Engineer: The target is a thioesterase-like protein from Gammaproteobacteria: MSVQLSKTTLIKTRISVEPEWVDYNGHMNLAFYVLAFDKSTDTFYDQLGIGLDYRAEQDSSMFTLGINVDYLREVFQGDELLITTQLLEVDKKRLRYIHQMYQGDAEQPVAVNECLAIHVNMSSRKSEPFPAVTQLRIDEAMAAHQHLAQPASAGRLLGKKL

The starting minibinder is: QSRFPKHHLSHQMPPSGDFDGMLERAQQFAKQLLELLKKNNSGGSFSSSATDKLRAAFMRMFIRVDDFEKLLKDDDDFLKRH

Predicted starting complex, target first:
């Protein structure tokens, strides 16, 4: 692992609410919450070594099988968002993880996004296990996250364990 | 109570064994999110250019490839069929 993940440190993404993301009242439109979470997924995948560089090098990528989003509070143009990402469960070809979005110094999230994703070989167009080096990196992240408290909303994505 | 009605979005794809099935489902999800955009936009609208960019971004969420936007431009009939 080139980056040491602390036992208590989640992967973090910082985003400002952009002018084009808000309606005329200055509230962020619900579709853009999803876009903001997706930017956090990119950061998360990059940290795990399974992002766009991985796609270019290994001809493989992560496909999203499902999402759940809970919208809890509005945010406004110019708000600074912190999105944390926690790996919840992994197996040989799938990841389940959860994003929590915070505004400012708030203790409670303004939105929560749980994701289930699967590793796909782009040449074969089929799901397949992670390569061994990639799996090792993912397992290290899981070990770093396994002791963290899980959000109360975790596990609602069809309720299925991997 | 909150001025902001709490809301929940859920989308799950059935397990898929093929790439074309995943593309079709990504298109359906992008349509779903674009309808959410329109439904929750309080009297404003986004330009057709911004809507197209959002559609492409939403489809990319399900298939993370840097050439996904090229796929959309090079096979417009594929998207219309699905």
């Amino acid at each position: 692992m080139s980056v040491q993940l602390s036992k208590t440190t989640l992967i973090k993404t910082r985003i400002s609410v952009e002018p084009e993301w808000v309606d005329y009242n200055g509230h962020m439109n619900l579709a853009f919450y999803v876009l903001a979470f997706d930017k956090s997924t990119d950061t998360f995948y990059d940290q795990l070594g399974i992002g766009l560089d991985y796609r270019a090098e290994q001809d493989s990528s992560m496909f999203t099988l499902g999402i759940n989003v809970d919208y809890l509070r509005e945010v406004f143009q110019g708000d600074e968002l912190l999105i944390t990402t926690q790996l919840l469960e992994v197996d040989k070809k799938r990841l389940r993880y959860i994003h929590q979005m915070y505004q400012g110094d708030a203790e409670q999230p303004v939105a929560v996004n749980e994701c289930l994703a699967i590793h796909v070989n782009m040449s074969s167009r089929k799901s397949e296990p992670f390569p061994a080096v990639t799996q090792l990196r993912i397992d290290e992240a899981m070990a770093a996250h396994q002791h963290l408290a899980q959000p109360a909303s975790a596990g609602r994505l069809l309720g299925k364990k991997l | 109570q909150s001025r902001f009605p709490k809301h929940h979005l859920s989308h799950q794809m059935p397990p898929s064994g093929d790439f074309d099935g995943m593309l079709e489902r990504a298109q359906q999800f992008a349509k779903q999110l674009l309808e959410l955009l329109k439904k929750n936009n309080s009297g404003g609208s986004f330009s057709s250019s911004a809507t197209d960019k959002l559609r492409a971004a939403f489809m990319r969420m399900f298939i993370r490839v840097d050439d996904f936007e090229k796929l959309l431009k090079d096979d417009d009939d594929f998207l219309k069929r699905h």

Every gain, loss or tie we discuss, like every structure, is computed rather than measured.

The first mutation is Val65→Leu, in a binder loop where valine only grazes target Leu52, Arg55 and Met122. Does this variant show higher predicted affinity than the starting design?

Analyst: No, it is comparable, so Val65 stays. Leucine rests against target Arg55, but that extra contact seems to add little.

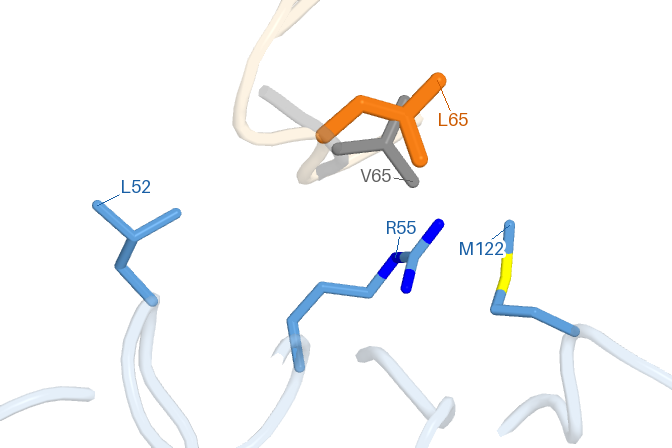
Val65→Leu near target Leu52, Arg55 and Met122, with the old side chain gray, the new one orange and target residues blue. The close-ups each come from a single predicted structure, whose polar contacts are dashed; a bond that most other predictions lack is treated as absent in the text.

Engineer: Binder loop residue Ser42 hydrogen-bonds to target Asp23 and lies against Tyr24. What does Ser42→Pro do to binding?

Analyst: It leaves predicted binding about the same and is not kept. Proline loses the hydrogen bond and only brushes target Tyr24, suggesting that serine's contacts are dispensable.

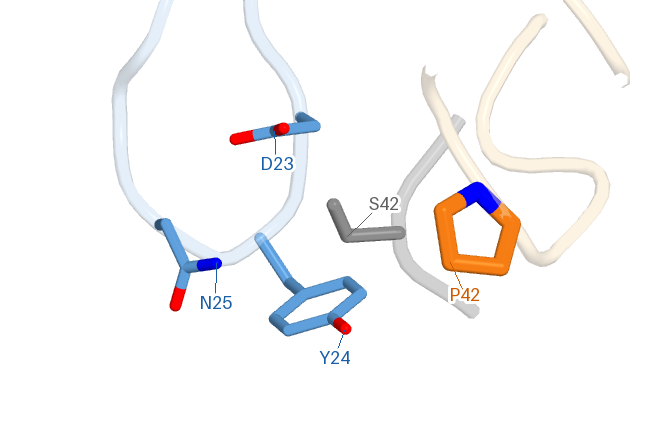
Ser42→Pro beside target Asp23, Tyr24 and Asn25.

Engineer: Leu54, in the binder's second helix, sits against target Phe32. Which way does Leu54→Gln shift affinity?

Analyst: Downward, by prediction, so Leu54 stays. The complex has no reliable modelled arrangement from which to read new contacts. A polar amide is probably a poor substitute for leucine against an aromatic ring.

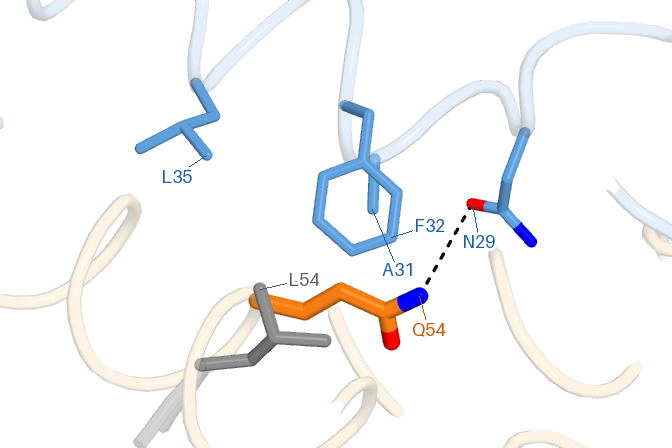
Leu54→Gln with target Ala31, Phe32 and Leu35.

Engineer: Leu9, on the binder's strand, touches target Val69 and pairs with its backbone. Does combining Leu9→Asn with Leu54→Ala, at the position facing target Phe32, weaken or strengthen the grip?

Analyst: It weakens the predicted grip, and both are dropped. The binder's placement is uncertain. Each mutation removes hydrophobic bulk, and both replacements of Leu54 fit a need for it there, but Asn9 could also be responsible.

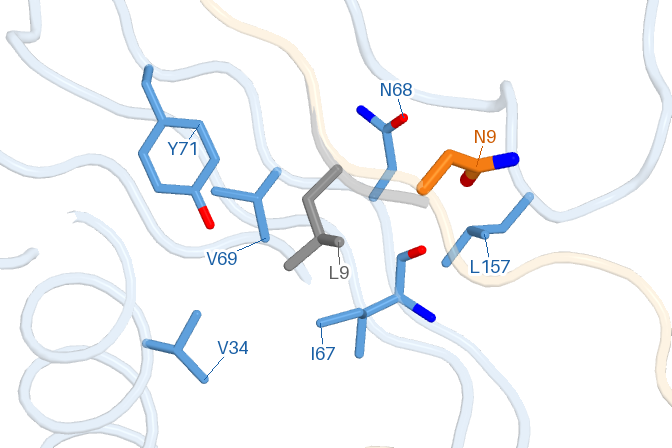
Leu9→Asn near target Ile67, Val69 and Tyr71.

Engineer: Next come Ser42→Tyr, Arg60→Lys and Met61→Lys. Serine meets target Asp23 and Tyr24. In the second helix, arginine forms salt bridges with target Asp38 and Asp42, while methionine touches target Val34 and Asp38 and bonds through its backbone to Thr64. Is affinity enhanced over the best design so far?

Analyst: No, predicted affinity is diminished, and none is kept. No dependable structure emerges. Lysine may bridge two acids less well than arginine, or bring charge into methionine's partly hydrophobic site, but the three effects cannot be separated.

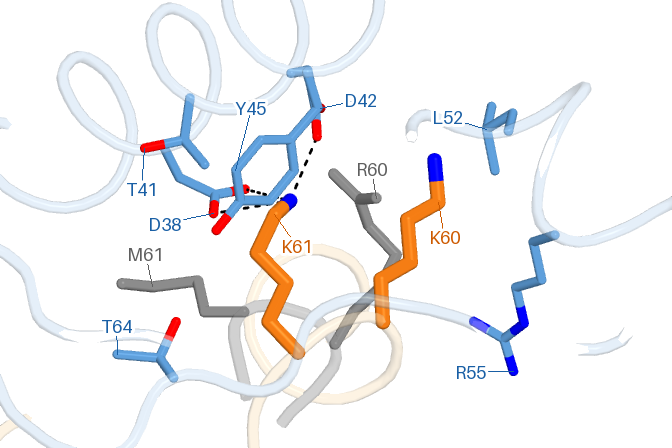
Arg60→Lys and Met61→Lys near target Asp38, Asp42 and Thr64.

Engineer: Binder strand residue His11 pairs backbone to backbone with target Ile67. Explain what His11→Val does to binding.

Analyst: It enhances predicted binding, making this the best design so far. The backbone bond persists and binder Leu37 loses contact with target Phe32, so the contacts do not explain the gain. Valine's branched side chain favors strand conformations and may steady the pairing.

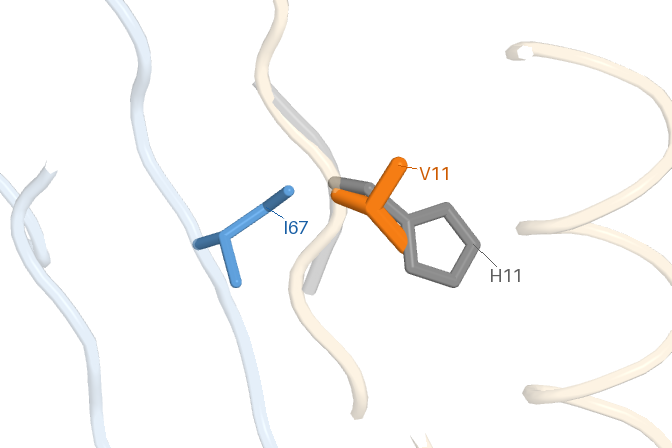
His11→Val beside target Ile67.

Engineer: With Val11 in place, predict the direction for Lys6→Pro. This binder loop lysine leans on target Leu72.

Analyst: Upward; affinity is expected to rise, and Pro6 is carried forward. Proline only skims target Tyr71 and Leu72. The backbone of binder Arg3 gains a bond to target Glu74, while target Arg125 trades contacts with binder Phe19 and Asp20 for ones with Asp74 and Phe78. Proline may help by stiffening the loop leading into the strand.

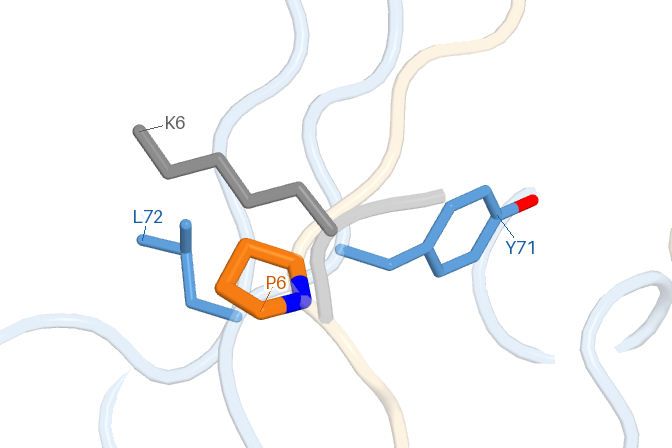
Lys6→Pro beside target Tyr71 and Leu72.

Engineer: Now take Pro6→Tyr, Asp18→Ser and Leu37→Met. Proline lightly touches target Tyr71 and Leu72, the loop aspartate forms a salt bridge with target Lys126, and the first-helix leucine contacts target Leu30 and Ala31. Does the grip tighten or loosen?

Analyst: It is predicted to loosen, so all three are discarded. Tyr6 hydrogen-bonds to target Asp70 and lies against Leu72, Met37 reaches target Asn29, Ala31 and Phe32, and Ser18 has no stable partner. Losing the salt bridge or proline's rigidity may outweigh the added contacts, though no mutation is isolated.

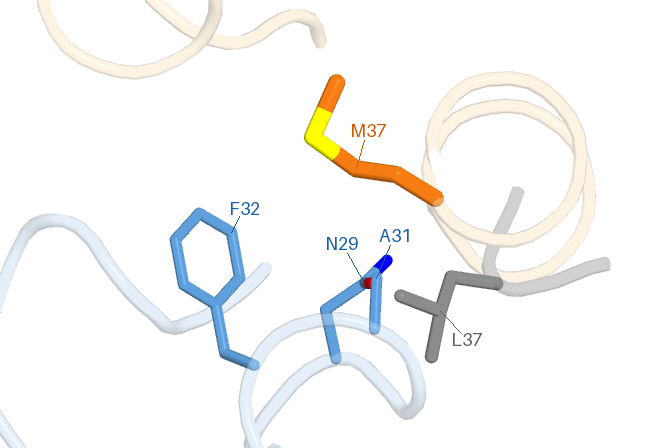
Leu37→Met near target Asn29, Ala31 and Phe32, with the old binder overlaid on the new pose.

Engineer: Binder strand residue His8 hydrogen-bonds to target Asn68 and Asp70 and touches Arg156. Ala50, in the binder's second helix, has no lasting target contact. Do His8→Ser and Ala50→Gln improve affinity?

Analyst: Yes, predicted affinity is enhanced, and both are kept. Ser8 retains only the bond to target Asp70, Gln50 finds no steady partner, and binder Phe29 gains contact with target Ile67. A smaller side chain might let the strand settle better, but either mutation could account for the gain.

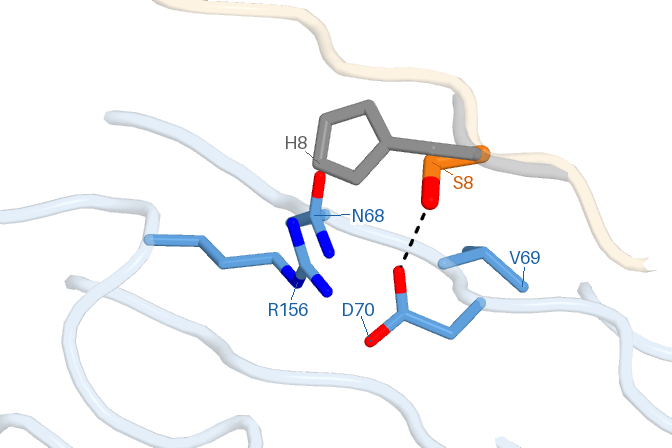
His8→Ser near target Asn68, Asp70 and Arg156.

Engineer: What do Ser10→Thr, Pro15→Glu and Leu72→Gln do together? The strand serine hydrogen-bonds to target Asn68, while the binder's loop proline and third-helix leucine make no persistent target contact.

Analyst: They enhance computed binding, and all join the best design so far. Thr10 keeps the bond to target Asn68, Glu15 lies against target Leu65 and forms a salt bridge with Arg94, and Gln72 remains unengaged. The new charge pair and threonine's strand preference are both plausible contributors.

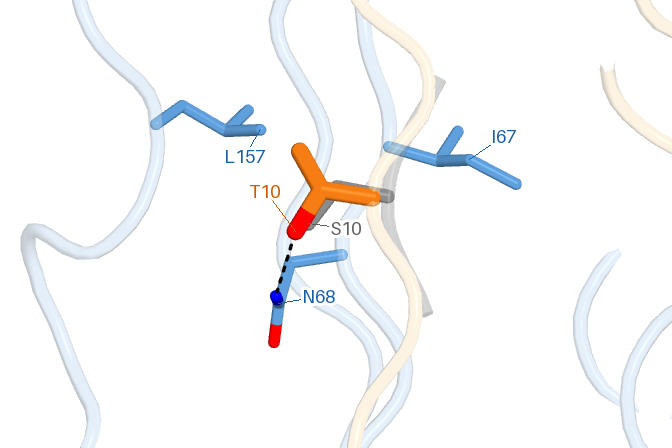
Ser10→Thr near target Ile67, Asn68 and Leu157.

Engineer: Met22, in the binder's first helix, touches target Phe63, Met122 and Arg125. Which way does Met22→Ala move affinity?

Analyst: Neither way, by prediction, so Met22 stays. Alanine keeps only the contact with target Phe63, while binder Phe19 gains contacts with target Arg125, which may compensate.

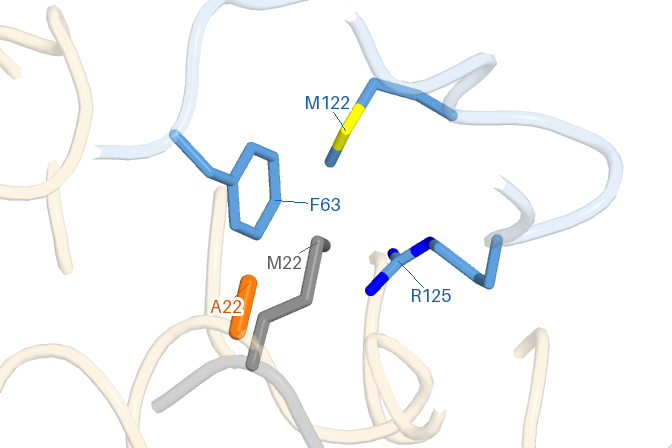
Met22→Ala near target Phe63, Met122 and Arg125.

Engineer: Binder Leu37 rests on target Leu30 and Ala31. Does Leu37→Ile weaken or strengthen the hold?

Analyst: Neither; the modelled hold is essentially unchanged, and Leu37 remains. Isoleucine meets the same residues, so this hydrophobic patch appears to accept either shape.

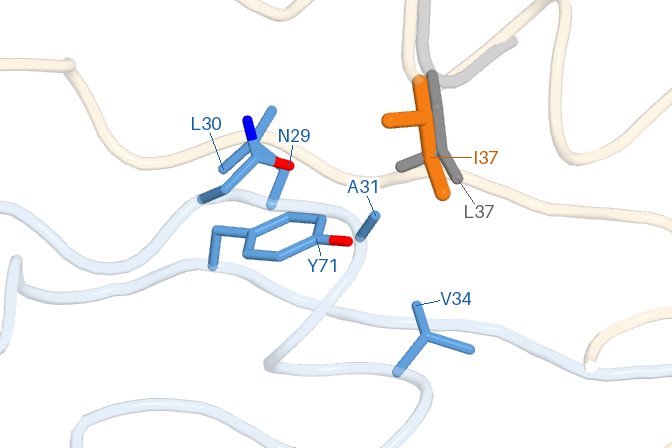
Leu37→Ile near target Leu30, Ala31 and Val34.

Engineer: Binder loop residue Phe46 lies against target Asn29 and Ala31, while Lys53, in the binder's second helix, has no regular target partner. Do Phe46→Tyr and Lys53→Glu raise affinity over the best design so far?

Analyst: No, predicted affinity falls sharply, and neither is kept. Tyr46 touches the same residues. Elsewhere some contacts form and others vanish, including binder His7's with target Leu30, but they do not clearly explain so large a drop. The added hydroxyl may be costly to bury, or the charge reversal may be unfavorable on a helix that faces target Asp38 and Asp42.

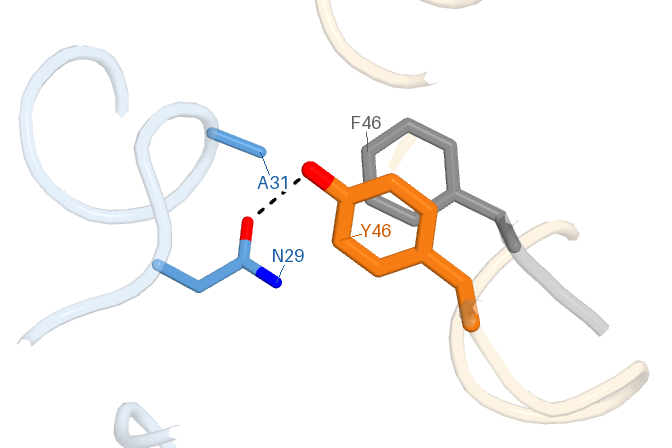
Phe46→Tyr beside target Asn29 and Ala31.

Engineer: Ile63 ends the binder's second helix, touching target Phe63 and Met122 and bonding through its backbone to Ser61. What does Ile63→Val do?

Analyst: It leaves expected binding about level, so Ile63 stays. Of those partners, valine keeps only target Phe63. New contacts from binder Leu54 to target Leu35 and binder Val65 to target Arg55 may offset the loss.

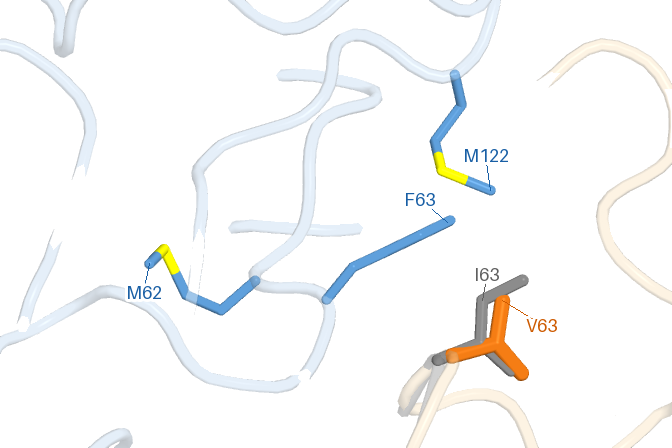
Ile63→Val near target Met62, Phe63 and Met122.

Engineer: Binder strand residue His7 touches target Leu30 and Tyr71 and pairs with the latter's backbone, while binder loop residue Gly44 has no stable contact. Do His7→Lys and Gly44→Thr weaken or strengthen the grip?

Analyst: Neither; the predicted grip is much the same, and they are not adopted. Lys7 keeps both interactions with target Tyr71 but loses Leu30, and Thr44 merely grazes target Asp23 and Asn29. Binder Asn41 gains contacts with target Asn29 and Leu30. The backbone pairing may matter more here than histidine itself.

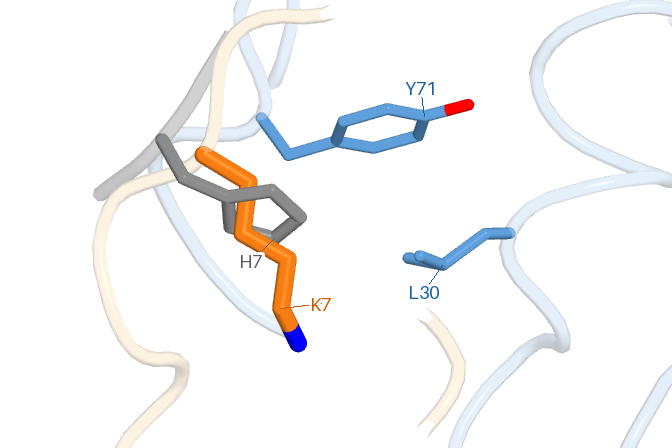
His7→Lys beside target Leu30 and Tyr71.

Engineer: Which design is best overall?

Analyst: The one carrying Lys6→Pro, His8→Ser, Ser10→Thr, His11→Val, Pro15→Glu, Ala50→Gln and Leu72→Gln, which is predicted to bind far better than the start, with a confidently modelled interface: QSRFPPHSLTVQMPESGDFDGMLERAQQFAKQLLELLKKNNSGGSFSSSQTDKLRAAFMRMFIRVDDFEKLQKDDDDFLKRH

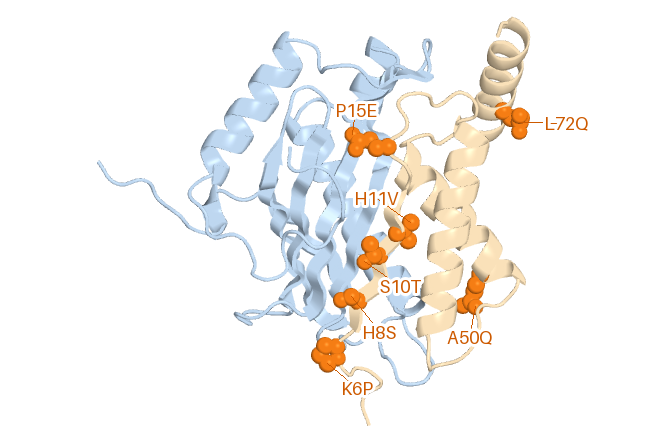
The final complex, with the target pale blue, the binder pale orange and side chains that differ from the start as orange spheres.

Engineer: What does this target want from a binder?

Analyst: The predictions favor a binder strand, residues 7 to 13, paired with the backbone of target Leu65, Ile67, Val69 and Tyr71. Proline at 6 and valine at 11 each help, probably by holding that shape. Small hydroxyl side chains at 8 and 10, facing target Asp70 and Asn68, and glutamate at 15, facing target Arg94, belong to favored combinations, though none is isolated.

They also favor hydrophobic side chains, binder Leu37, Phe46, Leu54, Phe58 and Met61, along the target helix spanning Leu30 to Leu35. Binder Phe19, Phe62 and Ile63 gather around target Phe63. Charges are matched too, with binder Arg60 and Arg64 against target Asp38 and Asp42, and binder Asp18 against target Lys126.

Smaller side chains are tolerated at binder positions 22 and 63, as is isoleucine at 37. The predictions argue against glutamine at 54 and, most strongly, Tyr46 together with Glu53. Combinations that replace binder Leu9, Asp18, or Arg60 and Met61 also fare worse, and added contacts alone do not ensure better predicted binding.